# Reading a minibinder interface on the MEDS domain-containing protein of Bacillus thermotolerans

Target, MEDS domain-containing protein (possibly one domain of it): MLYCFDHTEQYLDNAISYILSGIEQGEHVIFIESERNILLLSKRLECLLTPDQLGRIHYHNNFEFYWSTGDSHTASIVSYFKDILEPFLSENVPVRTWAHVEWGQETNIEEKIIGFEQVADENVRAMNMLSVCAYHSARLTDSLKESLLLYHSHLITDGHIEALSQQQSPAE
Starting binder, a 72-residue minibinder and the first parent sequence: MSPEVEIIKEAFERSKPKTREELAALLRRVIRENGFDEAEMEYDRFDIAAIAREHGIEGKEVIRDVFRELFQ

The two are predicted to dock like this:
């Protein structure tokens, strides 16, 4: 699922609802997010969940996850994603993911983002796994958003969910 | 680029840090002198890391650690 968000408070509420739903369904949650938002979310979740349930939430810093440069950018992110998933897949542990995608200014950054999103989508589909990729709407160009819509089954905004057409790879 | 990152970029050009320790000192100084807070800089880490790399410094761990020190 692609989440294009505008409002921080509604974003945090939706992230908490996603986590709580996963825990209720007996899933573990991989949560790739900013250090600030991890602190804000963890404080709220400590009031809602038992220590055992809190142990099913696996936080990863999105700066550490997404910071890479040069020709290895997409390959490094994809490798990191697979390493995070491996313990859950090898033991048949049900898991869902949430990733707040961020990037720095560099050459061909949009092509690199699309590259790792395509591979992530292939893995998500192969595993029949629920997955959210979150983007701040103010950072999306129309071109990047249109490309991202090709690799996700649903669009989430702060107020609603929209099903997306299943499409083959974009024409050249 | 944010106004905060433009200020940091200018500081890189003036002081020309060469080590991770010099980068950390530069970031602490600029953030404190300008009174930047975490909300103003939440998305700037990536651009700062790119500027550091242009100066030959892999800044990922330094930036993470400085931001934890100053904002936590």
């Amino acid at each position: 699922m692609l989440y294009c968000f505008d409002h921080t408070e509604q974003y945090l509420d939706n992230a908490i609802s996603y986590i709580l739903s996963g825990i209720e369904q007996g899933e573990h949650v991989i949560f790739i997010e900013s250090e600030r938002n991890i602190l804000l979310l963890s404080k709220r979740l400590e009031c809602l969940l038992t220590p055992d349930q809190l142990g099913r939430i696996h936080y990863h810093n999105n700066f550490e996850f997404y910071w890479s440069t040069g020709d290895s950018h997409t390959a490094s992110i994809v490798s990191y994603f697979k390493d995070i998933l491996e313990p859950f897949l090898s033991e048949n542990v049900p898991v869902r993911t949430w990733a707040h995608v961020e990037w720095g200014q560099e050459t061909n950054i949009e092509e690199k983002i699309i590259g790792f999103e395509q591979v992530a989508d292939e893995n998500v589909r192969a595993m029949n796994m629920l997955s959210v990729c979150a983007y701040h709407s103010a950072r999306l160009t129309d071109s990047l958003k249109e490309s991202l819509l090709l690799y996700h089954s649903h669009l989430i905004t702060d107020g609603h969910i929209e099903a997306l057409s299943q499409q083959q790879s974009p024409a050249e | 680029m944010s106004p905060e990152v433009e200020i940091i970029k200018e500081a890189f050009e003036r002081s020309k840090p060469k080590t991770r320790e010099e980068l950390a000192a530069l970031l602490r100084r600029v953030i404190r002198e300008n009174g930047f807070d975490e909300a103003e800089m939440e998305y700037d880490r990536f651009d700062i890391a790119a500027i550091a790399r242009e100066h030959g410094i892999e800044g990922k761990e330094v930036i993470r650690d400085v931001f934890r020190e100053l904002f936590q």

Where does the binder sit? It faces a target patch with an aromatic centre, Phe63, Tyr66, Trp67 and Trp103, ringed by charge. Glu35, Glu64, Glu102 and Glu106 are acidic; Arg36 and Arg139 are basic. The binder meets it mainly with helix 3 (around positions 45 to 53), helix 4 (60 to 68) and the loop before helix 3.

How are the answers known? Structures and binding outcomes alike are computed, not measured, so real binding remains unknown. Each variant is compared with the parent sequence, which changes only when a variant is predicted to bind better.

## Helix 3 over the aromatic patch

Phe46 of the binder lies on helix 3 and packs against target Phe63, Tyr66, Trp67, Glu102, Trp103 and Gly104. Is the phenylalanine 46 to leucine variant worse at binding than the parent sequence?

Prediction: Yes, far worse. The model places this variant without confidence, so its new contacts are unknown. Leucine is still nonpolar but smaller and not aromatic, so it probably fills the patch less well.

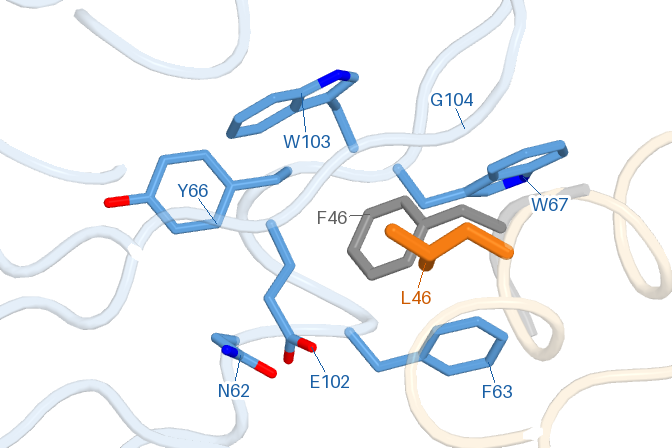
Phenylalanine 46 (gray) to leucine (orange), with target residues (blue) including Phe63, Trp67 and Trp103. Dashes in these pictures mark polar contacts in a single prediction; some don't hold up in repeat predictions, and the text doesn't count them.

Two substitutions come together here: glutamate 38 to aspartate and alanine 49 to glutamate. Glu38, in a loop, forms a salt bridge with target Arg36; Ala49, on helix 3, packs on target Phe63 and Trp67. Predict the consequence for target engagement.

Prediction: Probably weaker engagement. No reliable pose shows what replaces the old contacts. Aspartate keeps the negative charge, whereas glutamate 49 brings charge to an aromatic surface, a plausible problem, but the pair is not separated here.

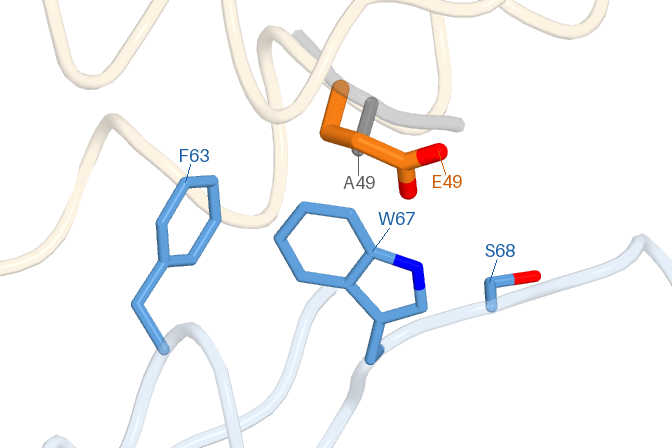
Alanine 49 to glutamate, with target Phe63, Trp67 and Ser68.

Tyr43, a loop residue, packs on target Glu102, and Phe46 covers the aromatic patch as before. Quick question: does changing tyrosine 43 to aspartate and phenylalanine 46 to glycine make the binder bind the target better?

Prediction: No, it binds far worse. The variant's pose is too uncertain to read contacts from. Glycine has no side chain to cover the patch, and aspartate puts a negative charge near acidic Glu102; either could contribute.

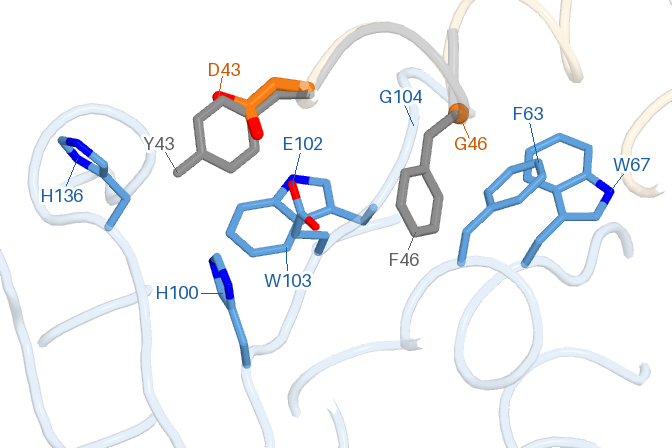
Tyrosine 43 to aspartate and phenylalanine 46 to glycine, laid onto the earlier design's pose, with target residues including Phe63, Trp67, His100 and Glu102.

Phenylalanine 46 to leucine returns, now with arginine 53 to serine. Arg53, further along helix 3, hydrogen-bonds to and packs on target Thr69. What is the net effect on binding when the parent sequence is altered this way?

Prediction: A large net loss in binding. Again the model commits to no pose. Leucine 46 alone already gave a large predicted loss, so the cost of losing Arg53 cannot be read from this pair.

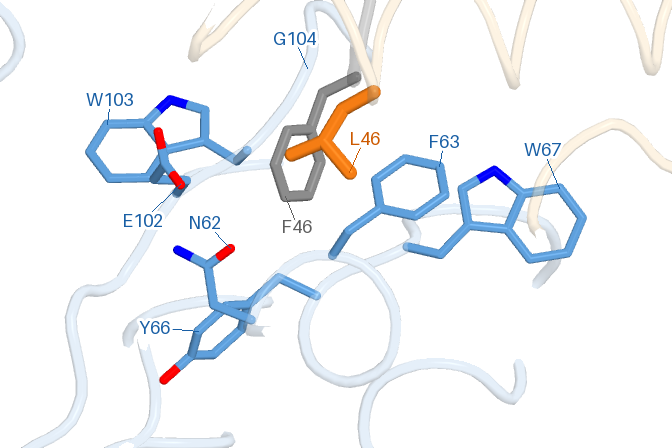
Phenylalanine 46 to leucine in the paired variant, with target residues including Phe63, Tyr66, Trp67 and Trp103.

Next, phenylalanine 46 becomes asparagine and alanine 50 becomes leucine. Ala50, on helix 3, packs on target Trp67. If it isn't too much trouble, could you say whether this pair is likely to hurt the interaction?

Prediction: Yes, it likely hurts it badly. The modelled placement is unreliable. Polar asparagine is a poor match for the aromatic surface that Phe46 covered, which may be the reason, but leucine 50 is not tested separately.

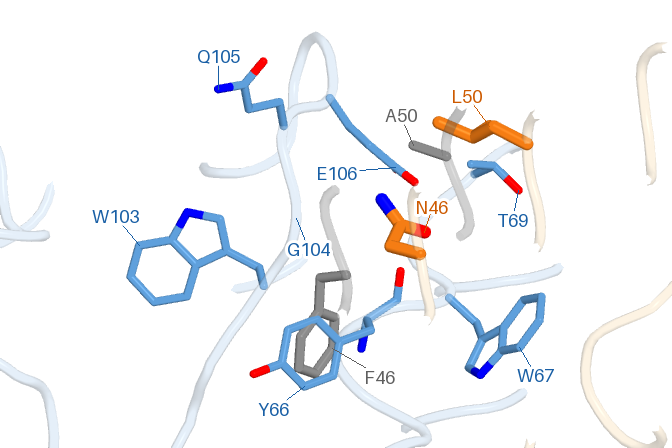
Phenylalanine 46 to asparagine and alanine 50 to leucine, with target residues including Tyr66, Trp67, Trp103 and Gln105.

## The flanking loops and helix 4

Two loop residues change: glutamate 42 to leucine and glutamate 58 to aspartate. Glu42 makes only marginal contact with target Ser34, Arg36 and Glu102, as does Glu58 with Trp67. In terms of binding, is this variant an improvement or a regression?

Prediction: A regression. The new contacts cannot be judged from a doubtful pose. Leucine 42 gives up a negative charge near Arg36, one possible reason, though the old contacts were slight and the two changes are not separated.

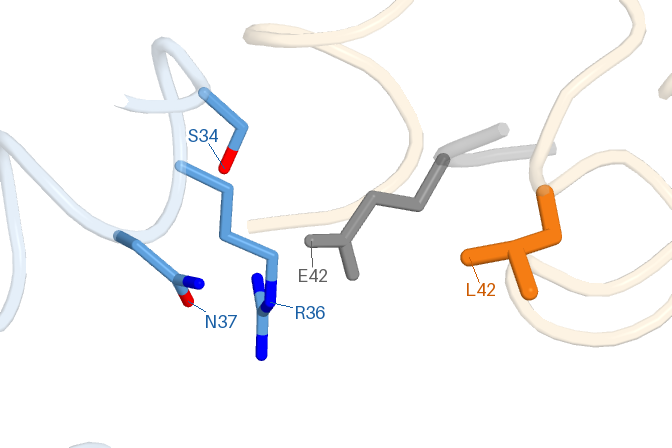
Glutamate 42 to leucine, with target Ser34, Arg36 and Asn37.

Glutamate 38 to aspartate is paired with arginine 64 to isoleucine. Glu38 forms its salt bridge with target Arg36; Arg64, on helix 4, forms one with target Glu64. Is this variant worse at binding than the parent sequence?

Prediction: No, it's better. Asp38 retains the salt bridge with Arg36, while Ile64 packs on both Phe63 and Glu64. The added nonpolar contact with Phe63 may outweigh the lost charge pair. Both substitutions carry forward into the new parent sequence.

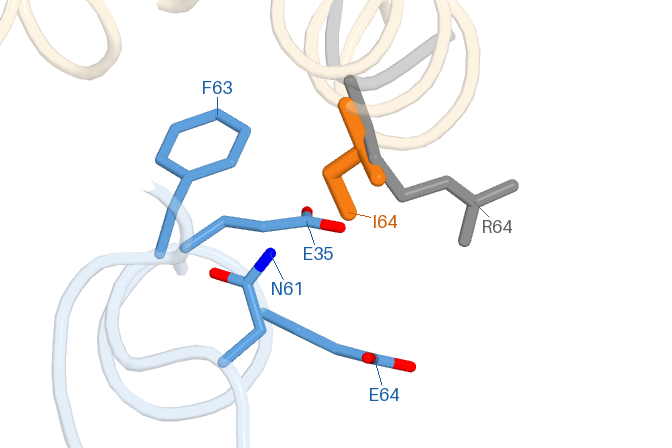
Arginine 64 to isoleucine, with target Glu35, Asn61, Phe63 and Glu64.

On helix 4, isoleucine 64 becomes methionine and arginine 68 becomes asparagine. Ile64 packs on target Phe63 and Glu64; Arg68 has a salt bridge with target Glu35. Predict the consequence for target engagement.

Prediction: Probably weaker engagement. Met64 touches the same two residues, but Asn68 only grazes Glu35. Loss of the charge pair there is the likelier cause, though the changes were made together.

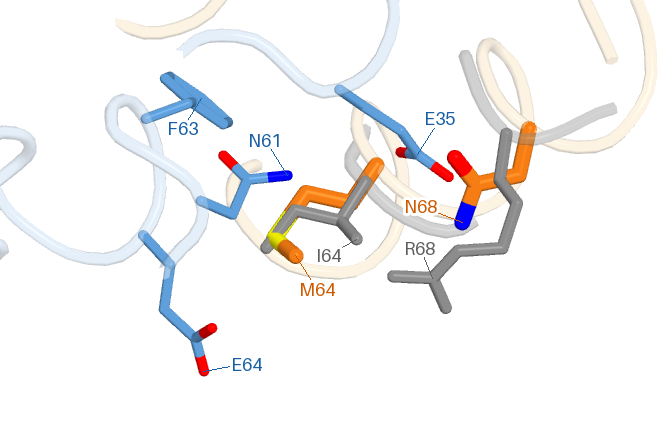
Isoleucine 64 to methionine and arginine 68 to asparagine, with target Glu35, Asn61, Phe63 and Glu64.

## Positions 45, 46 and 50 on helix 3

Phe46 still covers target Phe63, Tyr66, Trp67, Glu102, Trp103 and Gly104, and is now changed by itself. Quick question: does phenylalanine 46 to glycine make the binder bind the target better?

Prediction: No, it binds far worse. The model offers no trustworthy pose. With one substitution, the predicted loss belongs to position 46, and the missing side chain probably leaves the aromatic patch uncovered.

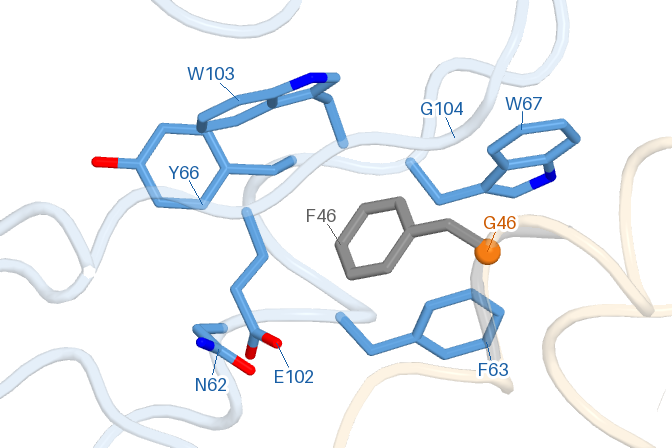
Phenylalanine 46 to glycine, laid onto the earlier design's pose, with target residues including Phe63, Tyr66, Trp67 and Trp103.

Arginine 45 and phenylalanine 46 both become tyrosine. Arg45 hydrogen-bonds to target Asn62, packs on Phe63 and forms a salt bridge with Glu102; Phe46 packs on the patch. What is the net effect on binding?

Prediction: A large net loss in binding. Tyr46 keeps all of Phe46's packing and adds hydrogen bonds to the backbone of Asn62 and Phe63. Tyr45 keeps only the Phe63 contact, so the lost positive charge near Glu102 may matter.

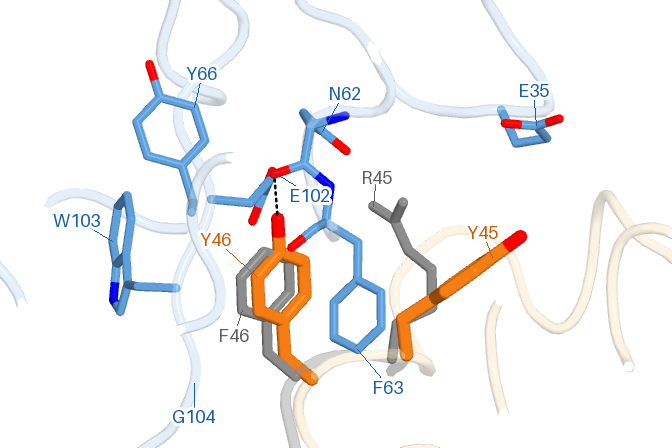
Arginine 45 and phenylalanine 46 to tyrosine, with target residues including Asn62, Phe63, Tyr66 and Glu102.

Phenylalanine 46 to tyrosine now comes with lysine 60 to arginine. Lys60, on helix 4, packs on target Glu64 and Trp67 and hydrogen-bonds to the backbone of Glu64. If it isn't too much trouble, could you say whether this is likely to hurt the interaction?

Prediction: Yes, it likely hurts it. Tyr46 again keeps the packing and gains backbone hydrogen bonds, and Arg60 adds contact with Phe63. However, Arg45 loses its salt bridge with Glu102, which may be part of the cost; the local contacts otherwise look favourable and do not explain the result.

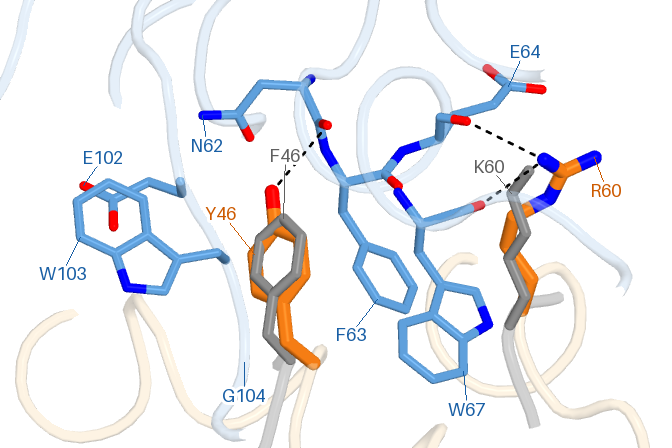
Phenylalanine 46 to tyrosine and lysine 60 to arginine, with target residues including Phe63, Glu64, Trp67 and Glu102.

Ala50 packs on target Trp67 and is small. In terms of binding, is the alanine 50 to isoleucine variant an improvement or a regression over the parent sequence?

Prediction: An improvement. Ile50 packs on Trp67 and also reaches Gly104, Gln105 and Glu106, while Arg53 gains a salt bridge with Glu106. The larger nonpolar side chain probably covers more of the target. Isoleucine 50 joins aspartate 38 and isoleucine 64 in the parent sequence.

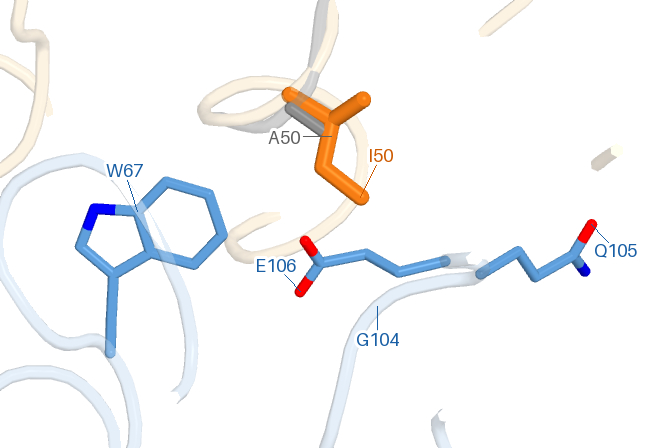
Alanine 50 to isoleucine, with target Trp67, Gly104, Gln105 and Glu106.

## From the flanking loop to Arg45 and position 46

Glutamate 42 becomes valine and arginine 45 becomes methionine. Glu42 now hydrogen-bonds to target Ser34 and to the backbone of Glu35 and Arg36; Arg45 pairs with Glu102, hydrogen-bonds to Asn62 and packs on Phe63. Is this variant worse at binding than the parent sequence?

Prediction: Yes, far worse. Val42 merely packs on Ser34, and Met45 on Phe63. Two polar, charged side chains give way to nonpolar ones, and the lost hydrogen bonds and salt bridge are the probable reason, without a way to divide the blame.

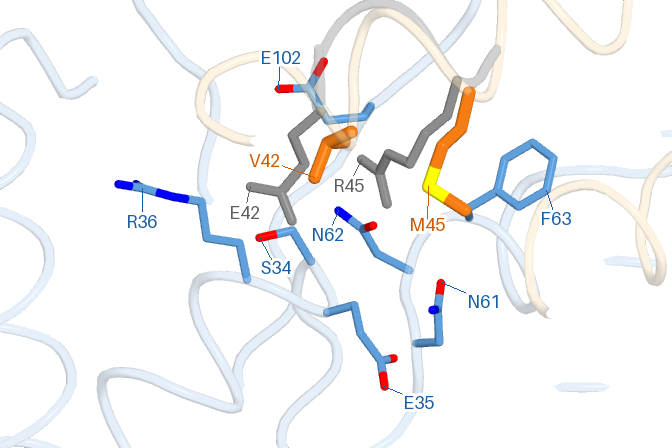
Glutamate 42 to valine and arginine 45 to methionine, with target residues including Ser34, Arg36, Phe63 and Glu102.

Arg45 is now altered alone, with the same contacts to target Asn62, Phe63 and Glu102 at stake. Predict the consequence of arginine 45 to valine for target engagement.

Prediction: Probably much weaker engagement. Val45 still packs on Phe63 but cannot replace the hydrogen bond or the salt bridge. Losing the positive charge beside Glu102 is the likely reason.

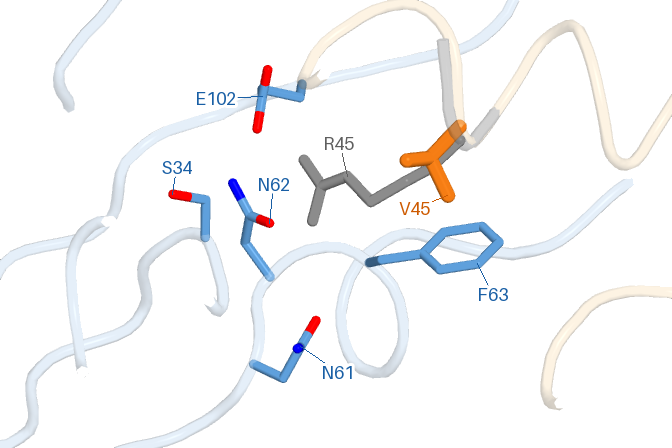
Arginine 45 to valine, with target residues including Asn62, Phe63 and Glu102.

Alanine 39 to glutamate is combined with phenylalanine 46 to methionine. Ala39, in the loop before helix 3, packs on target Arg36; Phe46 packs on the aromatic patch and Gly104. Quick question: does this pair make the binder bind the target better?

Prediction: Yes, binding goes up. Met46 keeps every Phe46 contact except Gly104, and Tyr43 gains a hydrogen bond to His100. Yet Glu39 barely meets Arg36, and Asp38 loses its salt bridge there, so the contacts do not clearly explain the gain. Methionine's long nonpolar side chain at least suits the patch. Both substitutions carry forward.

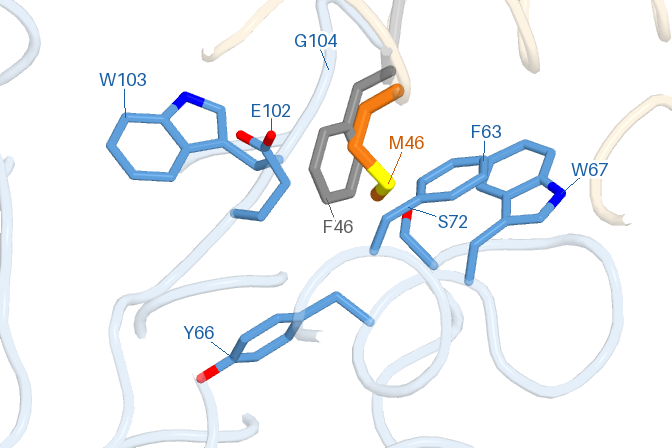
Phenylalanine 46 to methionine, with target residues including Phe63, Tyr66, Trp67 and Trp103.

## The middle of helix 3

Ala49 packs on target Phe63 and Trp67, and this time it changes alone. What is the net effect on binding when the parent sequence is altered by alanine 49 to glutamate?

Prediction: A large net loss in binding. Glu49 hydrogen-bonds to Trp67 but no longer packs on either aromatic residue, and Arg53 loses its salt bridge with Glu106. A charged side chain probably suits this aromatic surface poorly.

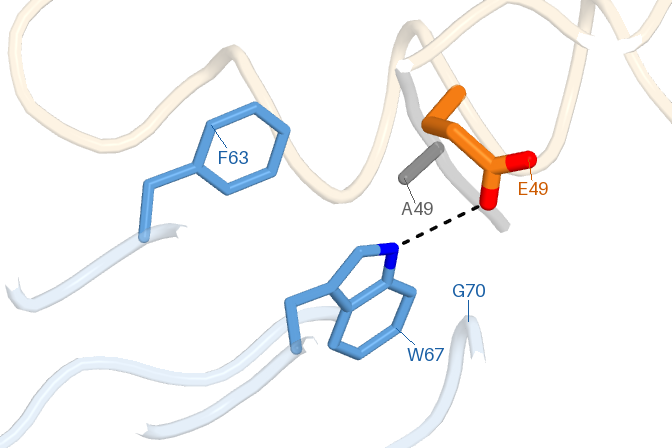
Alanine 49 to glutamate, with target Phe63, Trp67 and Gly70.

In the current parent sequence Arg45 packs on target Phe63, without its earlier salt bridge to Glu102. If it isn't too much trouble, could you say whether arginine 45 to asparagine is likely to hurt the interaction?

Prediction: Yes, it likely hurts it. Asn45 still packs on Phe63, but Tyr43 loses its hydrogen bond to His100. Asparagine is shorter and uncharged, which may weaken the match to the acidic surroundings.

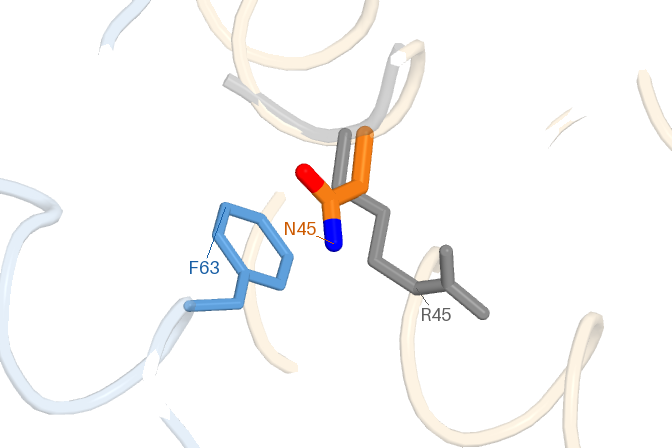
Arginine 45 to asparagine, with target Phe63.

Asp47 packs on target Gln105 and hydrogen-bonds to its backbone. In terms of binding, is the aspartate 47 to methionine variant an improvement or a regression over the parent sequence?

Prediction: A regression, and a large one. The pose is not dependable enough to show new contacts. Methionine's side chain cannot make aspartate's hydrogen bond to the Gln105 backbone, which is the probable reason.

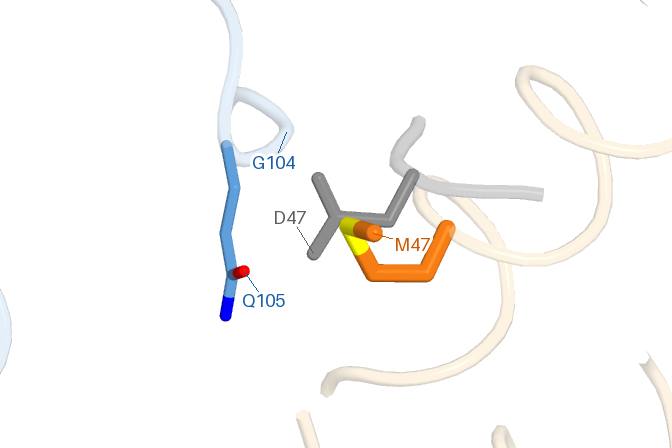
Aspartate 47 to methionine, with target Gly104 and Gln105.

## The design as a whole

Which sequence is best overall? It is the parent sequence left standing, with aspartate 38, glutamate 39, methionine 46, isoleucine 50 and isoleucine 64. It is predicted to bind far better than the starting binder, with a confidently modelled interface.

Best binder: MSPEVEIIKEAFERSKPKTREELAALLRRVIRENGFDDEEMEYDRMDIAIIAREHGIEGKEVIIDVFRELFQ

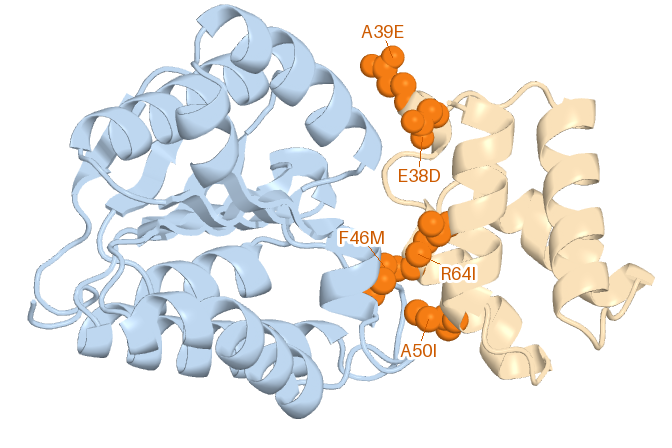
The whole final complex, target pale blue and binder pale orange, with the side chains that differ from the start as orange spheres.

## What this target wants from a binder

What do the predictions favor at the centre? At position 46, they favor a large nonpolar side chain to cover Phe63, Tyr66, Trp67 and Trp103. Phenylalanine and methionine do well, though methionine arrived with glutamate 39. Leucine and glycine each lose heavily alone; asparagine and tyrosine lose only in pairs, so their own cost is less certain. Position 49 favors small, uncharged alanine over glutamate. Position 50 favors isoleucine, which reaches from Trp67 to the 104 to 106 loop.

Where does polarity help? Arginine 45 outperforms valine and asparagine in single changes, even when its salt bridge is absent from the model. Aspartate 47 is worth keeping for the Gln105 backbone. Arginine 53 and arginine 68 pair with target Glu106 and Glu35; keeping them is sensible, though their replacements were tested only in pairs. Glutamate 42 has the same caveat.

What about helix 4 and the rim? Isoleucine 64 suits the edge of Phe63, and aspartate 38 is tolerated beside Arg36, but they came in together. The predictions advise against charge on the aromatic centre, against losing side-chain bulk at position 46, and against trading the polar contacts of positions 45 and 47 for nonpolar ones.